The target is a bacterial PqqD family protein.

Target sequence: MTRSGRTKSRGGRTQMLEPNNMVKPHCDVVSTELENKEAVLLHLGTKKYYSLNETGLCIWRMLANGNTPGRISEGLRDEFDIPAVKANESVINLLKELLHEKLIEIA

Starting nanobody, numbered sequentially along the chain: QVQLVESGGGLVQAGGSLRLSCAASGYISILRDMGWYRQAPGKERELVAGIIIDDGRTYYADSVKGRFTISRDNAKNTVYLQMNSLKPEDTAVYYCAAESEYLRGSDYWGQGTQVTVSS

Co-folded model of the target and the binder:
């Protein structure tokens, strides 16, 4: 199989986040919520750790509960009373980072 | 993804000046800050200067305060490091770096540019 615009290999390539894709925490990721509304993520496979700020944790909780990117954006708007464009950007940006760092996967 | 590309390194005499540039591209709206680190042979990489994207606040290592100035071009997503009064001790590979706003630990790095200050 050749690498082109219609490749069939899904597991070994960079995955692109589509608006209607479901995502879930990567099975090797352990999370710990902190008292200050932040969280620590540890990827057991890469041995890297990360932290999420308050907005990031809000998004993480919703994706871990099985919400779509669209539902997560709605929840973010409700929680932080921010414009829809900003909420959508924040959700998409963070999901792309999480996917790149292998902290989430396409469900 | 964010890509960082440095330019402007080179050889310069002590007491001289050099300006480094770092252009950011890709999904740059995720960035909280951008800045410069350096690594001299046999030493650990150390912070030089940084700038907060949202409000423009800057920070510097003590060893470069008063000599180096970091700035950002509002329109070009480019950060500059103006290095004045250069010393042989400033000789290092200089790396552009950026940190993500929501997910700390997800850092972005350029490939580095050599600065050599001859005495």

All structures here are computed, and every effect on binding is a prediction drawn from them, not a measurement.

## Round 1: Position 108

The sequence containing Y to P at position 108 is predicted to bind about as tightly as the starting nanobody, which remains the working design. Proline gives up this CDR3 tyrosine's hydrogen bond to target E97. The pose shifts: binder Y27 and S29 lose hydrogen bonds, while binder Q1 and S106 gain backbone bonds to target H100 and Y49, respectively. These gains may offset the losses.

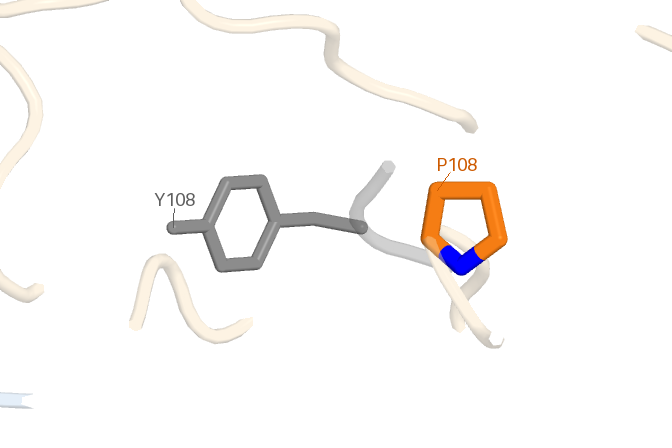
Y to P at position 108, with the old binder laid onto the new pose; close-ups show old side chains gray, new ones orange and target residues blue, though none is near enough to draw here. The close-ups each come from a single predicted structure, whose polar contacts are dashed; the text counts only contacts that most of the models share.

## Round 2: Positions 27 and 108

In this binder, Y to F at position 27 with Y to E at position 108 is predicted to reduce binding, and the pair is dropped. Phenylalanine lacks the hydroxyl of CDR1's Y27, which hydrogen-bonds to target K96, and glutamate puts a negative charge near target E97. Repulsion is plausible, but the variant cannot be placed reliably and the two effects are not separated.

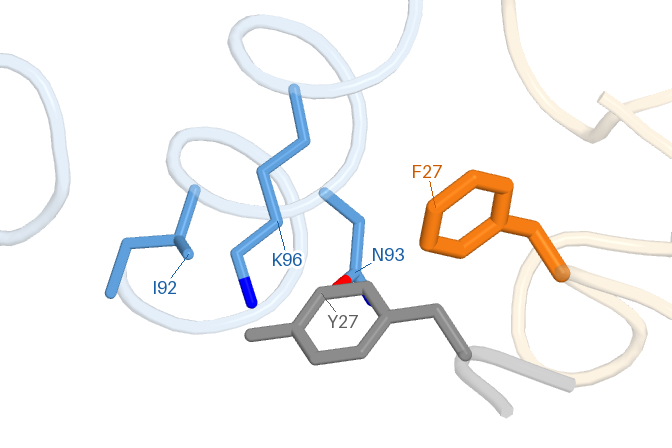
Y to F at position 27, with target I92, N93 and K96.

## Round 3: Positions 104 and 105

According to the structural model, R to L at position 104 with G to S at position 105 greatly decreases binding, so neither is kept. Binder R104 forms a salt bridge with target E38 and bonds to target S51, backbone to backbone included; G105 only grazes target Y49 and Y50. The variant's placement is uncertain. Losing either the charge or glycine's flexibility could unsettle this stretch of CDR3.

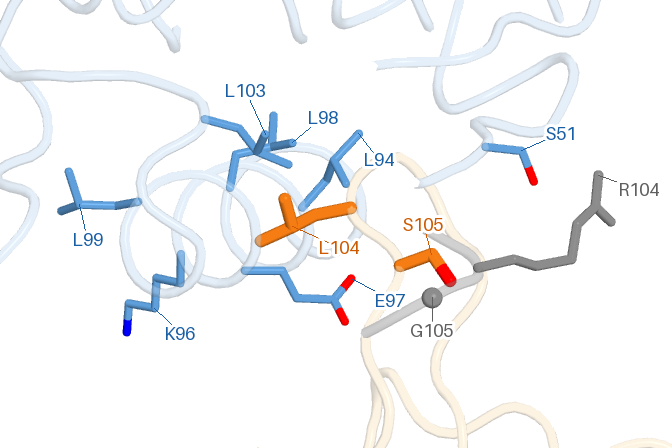
R to L at position 104 and G to S at position 105, laid onto the earlier pose, with target residues including S51, E97 and L98.

## Round 4: Position 106

There is reason to expect that S to M at position 106 makes binding neither stronger nor weaker, and serine stays. In CDR3 it both touches and hydrogen-bonds to target E101, whereas methionine keeps only the packing. The bond appears dispensable, or the longer side chain compensates for it.

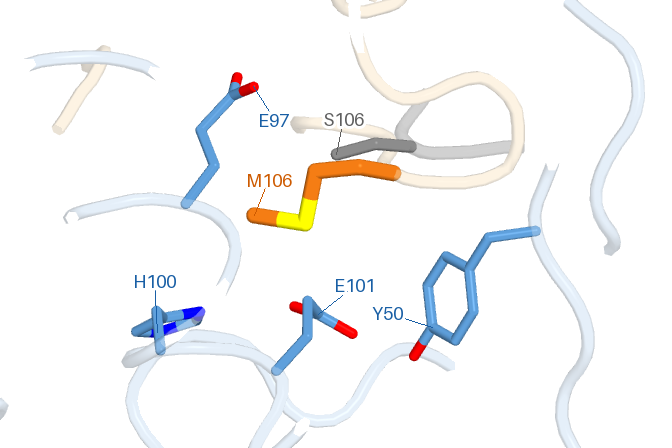
S to M at position 106, with target Y50, E97, H100 and E101.

## Round 5: Position 30

In our computational screen, I to V at position 30 is predicted to leave binding essentially unchanged, and is not adopted. Both branched side chains rest against target N93 and E97, so isoleucine's extra carbon seems to add little to this CDR1 contact.

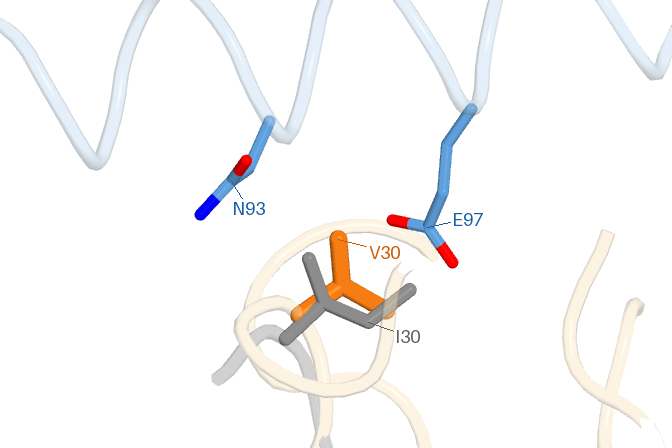
I to V at position 30, with target N93 and E97.

## Round 6: Position 27

The sequence containing Y to V at position 27 is predicted to bind with much the same tightness, so the working design stands. Tyrosine lies against target K96 and hydrogen-bonds to it, while valine merely brushes target N93. The K96 contact evidently contributes little in the model.

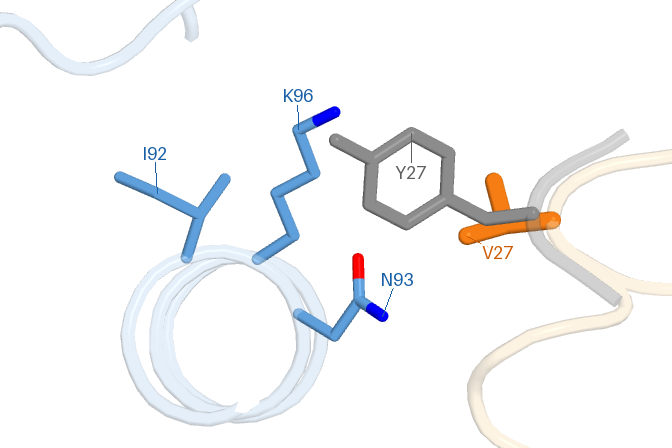
Y to V at position 27, with target I92, N93 and K96.

## Round 7: Positions 103 and 108

In this binder, L to F at position 103 with Y to R at position 108 is expected to reduce binding sharply, and both are discarded. The CDR3 leucine nestles among target Y50, L52, E97, L98 and L103, a largely nonpolar patch that a rigid ring may fit poorly. Arginine could in principle pair with target E97, but no dependable pose emerges, and neither mutation can be singled out.

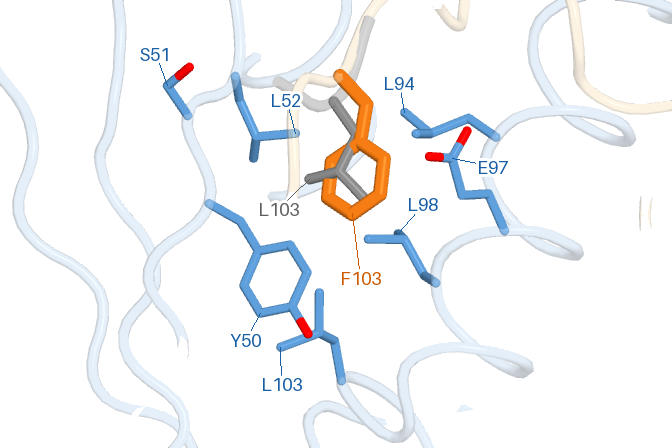
L to F at position 103, with target residues including Y50, L52, L98 and L103.

## Round 8: Positions 30 and 103

According to the structural model, I to K at position 30 with L to I at position 103 decreases binding, and the pair is set aside. Lysine brings charge to a nonpolar side chain's place against target N93 and E97. Isoleucine matches leucine in size but branches nearer the backbone, which could spoil the fit against target L52 and L98. With the complex poorly defined, either might be responsible.

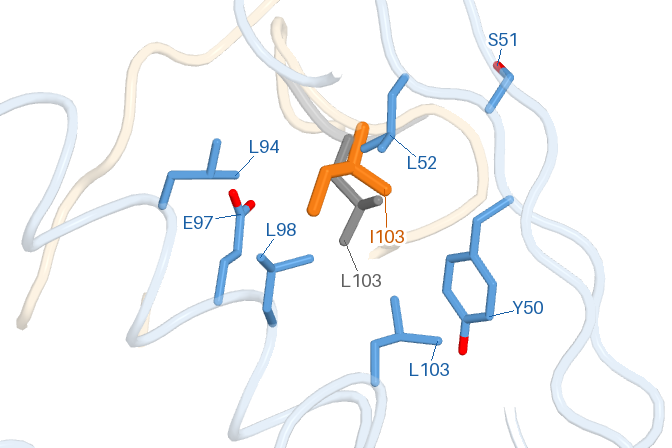
L to I at position 103, with target residues including Y50, L52, L98 and L103.

## Round 9: Position 102

There is reason to expect that Y to F at position 102 leaves binding about as strong as before, and tyrosine is retained. This CDR3 residue keeps its backbone pairing with target N53 and its contacts with target T55, S90 and L94, but loses the hydrogen bond to S90. As the pose shifts, binder Y27 trades its bond to target K96 for one to N93, and binder Y108 loses its bond to target E97. The hydroxyl seems unnecessary.

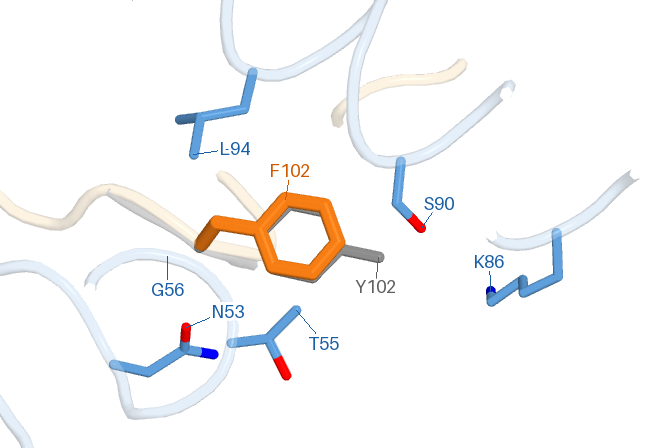
Y to F at position 102, with target residues including N53, T55, S90 and L94.

## Round 10: Position 103

In our computational screen, L to H at position 103 is predicted to weaken binding severely, and is rejected. No reliable arrangement replaces leucine's contacts with target Y50, L52 and L98. Because this mutation stands alone, it shows that the position itself is sensitive; a flat, polar ring probably suits the nonpolar patch badly.

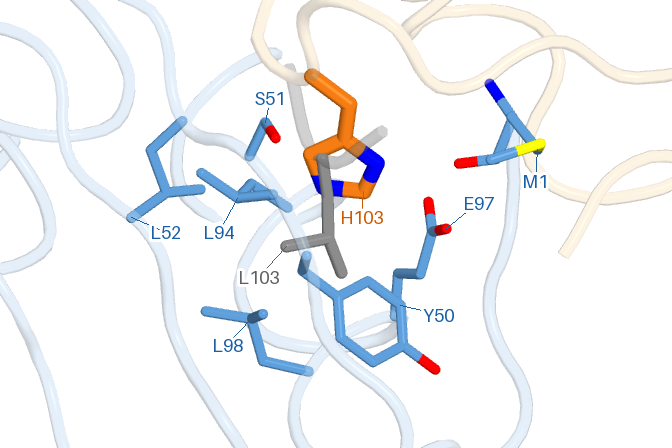
L to H at position 103, with target residues including Y50, L52, L94 and L98.

## Round 11: Position 103

The sequence containing L to Y at position 103 is predicted to bind far more loosely, so leucine stays. Again the model cannot settle on a pose. Tyrosine offers more nonpolar surface than histidine yet also fares badly, suggesting that the patch around target L52 and L98 selects for size and shape too.

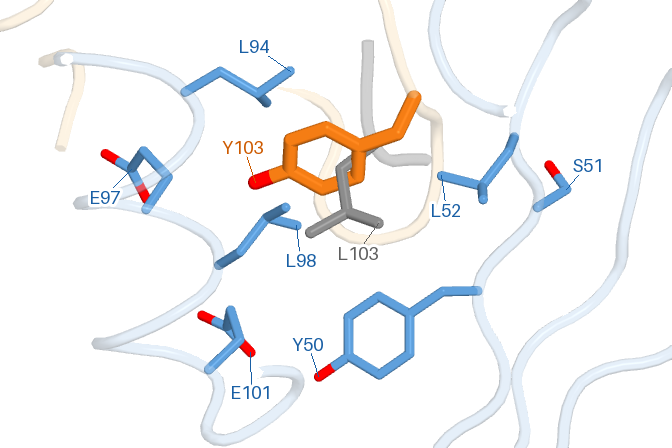
L to Y at position 103, with target residues including Y50, L52, L98 and E101.

## Round 12: Position 106

In this binder, S to K at position 106 is not expected to alter binding appreciably, and is not carried forward. Lysine still touches target E101 and replaces serine's hydrogen bond with a salt bridge, while binder Y27 loses its bond to target K96. A new charge pair need not pay, perhaps because both partners must give up favorable contact with water.

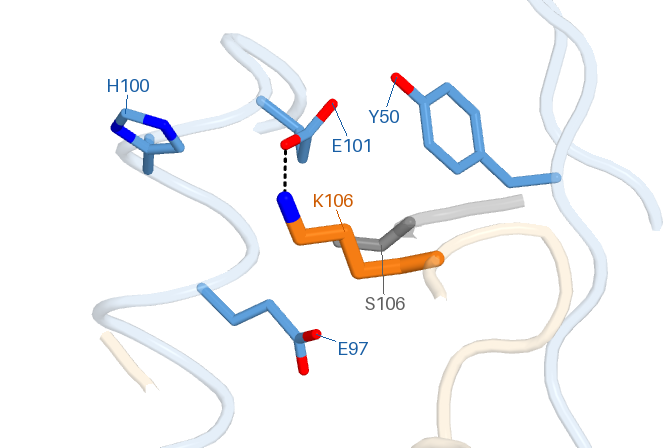
S to K at position 106, with target Y50, E97, H100 and E101.

## Round 13: Position 102

According to the structural model, Y to V at position 102 greatly increases binding, and this variant becomes the working design. Valine preserves the backbone pairing with target N53 and sits against N53 and L94, giving up the ring's contacts with target T55 and S90.

Elsewhere, binder Q1, in the framework, gains a backbone hydrogen bond to target N93 and rests on K96. Binder Y27 moves from target K96 to E89, and binder S29 loses its bond to N93. Since phenylalanine made little difference, the gain plausibly comes from removing the ring's bulk. Valine also favors an extended backbone, which may help the pairing.

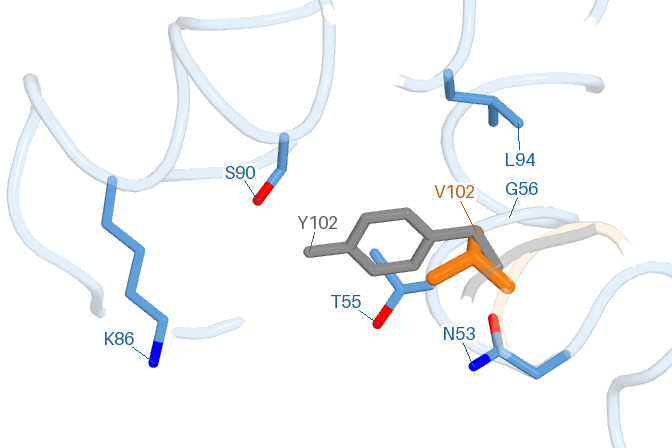
Y to V at position 102, with target residues including N53, T55, S90 and L94.

## Round 14: Positions 30 and 101

There is reason to expect that I to V at position 30 with E to K at position 101 makes binding stronger, and both join the working design. Position 30 only skims target N93 and E97, before and after. In CDR3, E101 has by now almost lost touch with target N53, and K101 restores the backbone hydrogen bond seen in the starting design.

Reversing the charge may suit a surface bearing several glutamates, although no new salt bridge appears. Valine alone was neutral in round 5, which hints at lysine as the cause, but that comparison used a different background.

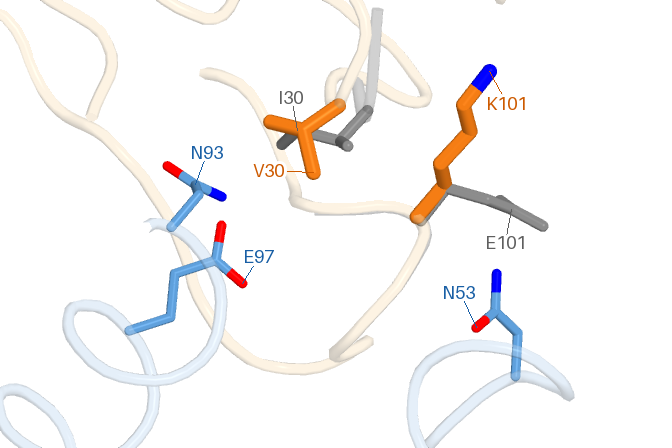
I to V at position 30 and E to K at position 101, with target N53, N93 and E97.

## Round 15: Position 106

In our computational screen, S to Y at position 106 is predicted to weaken binding markedly, and serine is kept. Its hydrogen bond and packing with target E101 give way to an uncertain pose. Methionine and lysine were tolerated in the earlier background, so the trouble may be the rigid ring more than the lost bond.

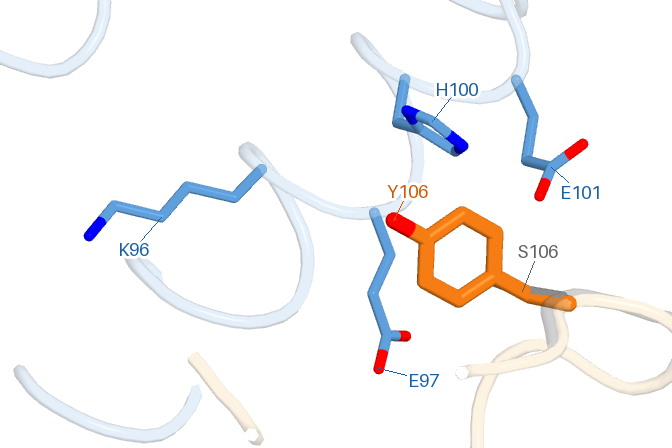
S to Y at position 106, laid onto the earlier pose, with target K96, E97, H100 and E101.

## Round 16: Positions 103 and 108

The sequence containing L to W at position 103 and Y to H at position 108 is predicted to bind much more loosely, and is discarded. In the working design, the leucine also reaches target L94, and Y108 both touches and hydrogen-bonds to target E97. The variant has no trustworthy pose. Crowding by tryptophan would fit the earlier results with rings, though histidine may contribute.

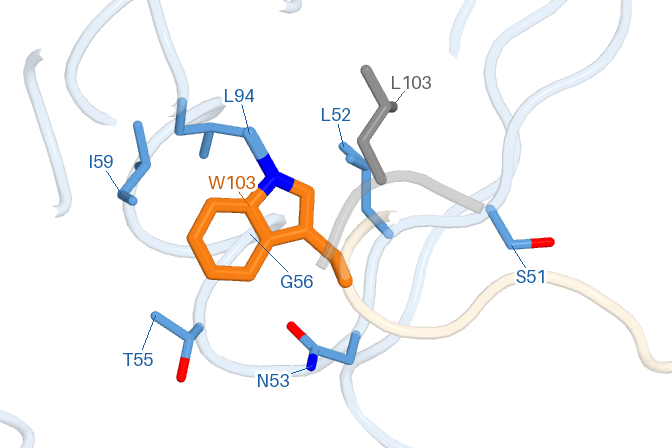
L to W at position 103, with target residues including S51, L52, I59 and L94.

## Round 17: Positions 27 and 103

In this binder, Y to I at position 27 with L to Y at position 103 is predicted to reduce binding steeply, and neither is adopted. Binder Y27 lies against target E89 and N93, but the variant's contacts cannot be read with confidence. Tyrosine at 103 was highly unfavorable alone in round 11 and could explain this result, leaving isoleucine's effect unknown.

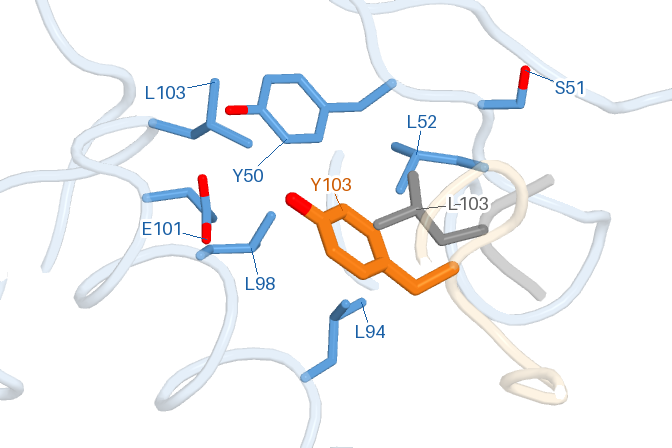
L to Y at position 103, with target residues including Y50, L52, L94 and L98.

## Round 18: Position 102

According to the structural model, V to Q at position 102 decreases binding, so valine stays. Glutamine keeps the contacts with target N53 and L94 and adds hydrogen bonds to target T55 and S90, but the pose shifts and binder Q1 comes away from target K96. The new bonds may not repay the cost of dehydrating and immobilizing a longer, polar side chain.

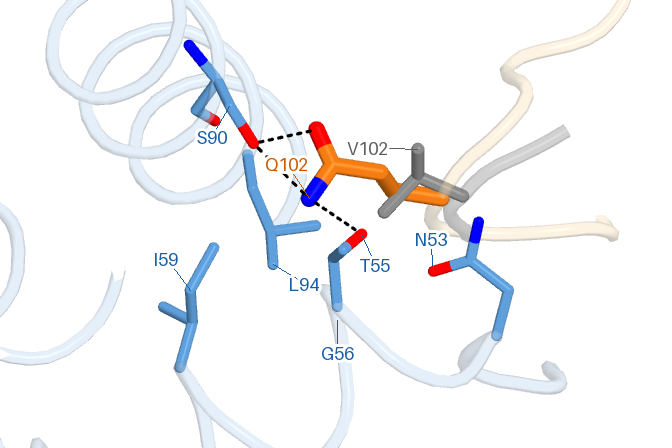
V to Q at position 102, with target residues including N53, T55, S90 and L94.

## The final design

The best design is that of round 14, carrying V30, K101 and V102. It is predicted to bind far better than the starting nanobody, with a confidently modelled interface.

Final sequence: QVQLVESGGGLVQAGGSLRLSCAASGYISVLRDMGWYRQAPGKERELVAGIIIDDGRTYYADSVKGRFTISRDNAKNTVYLQMNSLKPEDTAVYYCAAESKVLRGSDYWGQGTQVTVSS

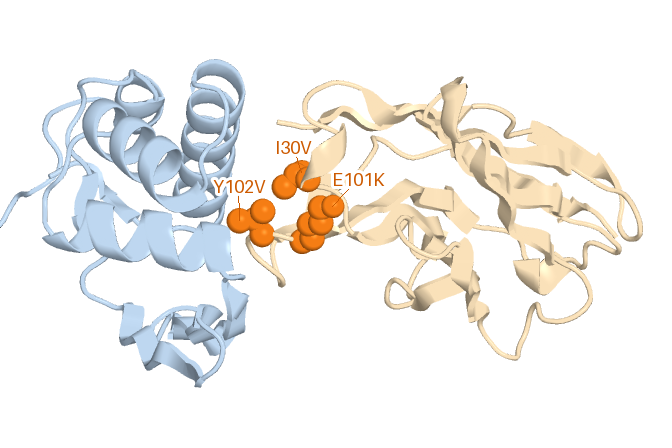
The whole final complex, with the target pale blue, the binder pale orange and side chains that differ from the start as orange spheres.

## What the target wants

The predictions favor a CDR3 whose backbone bonds to target N53 through positions 101 and 102, and to target S51 through position 104. Position 102 does best with compact, nonpolar valine against target L94, and position 103 with leucine among target Y50, L52, L94, L98 and L103. Lysine at 101 is favored in combination with valine at 30. R104 and G105 are worth retaining, although they were only changed together.

Around this core, binder S100 and Y108 hydrogen-bond to target E97, S106 bonds to target E101, and Q1 and Y27 meet the helix bearing target N93. Positions 27, 30, 106 and 108 each tolerate some substitution in the starting background. The predictions argue against rings at 103, tyrosine at 106, and aromatic bulk or glutamine at 102, where a close nonpolar fit appears to matter more than extra side-chain hydrogen bonds.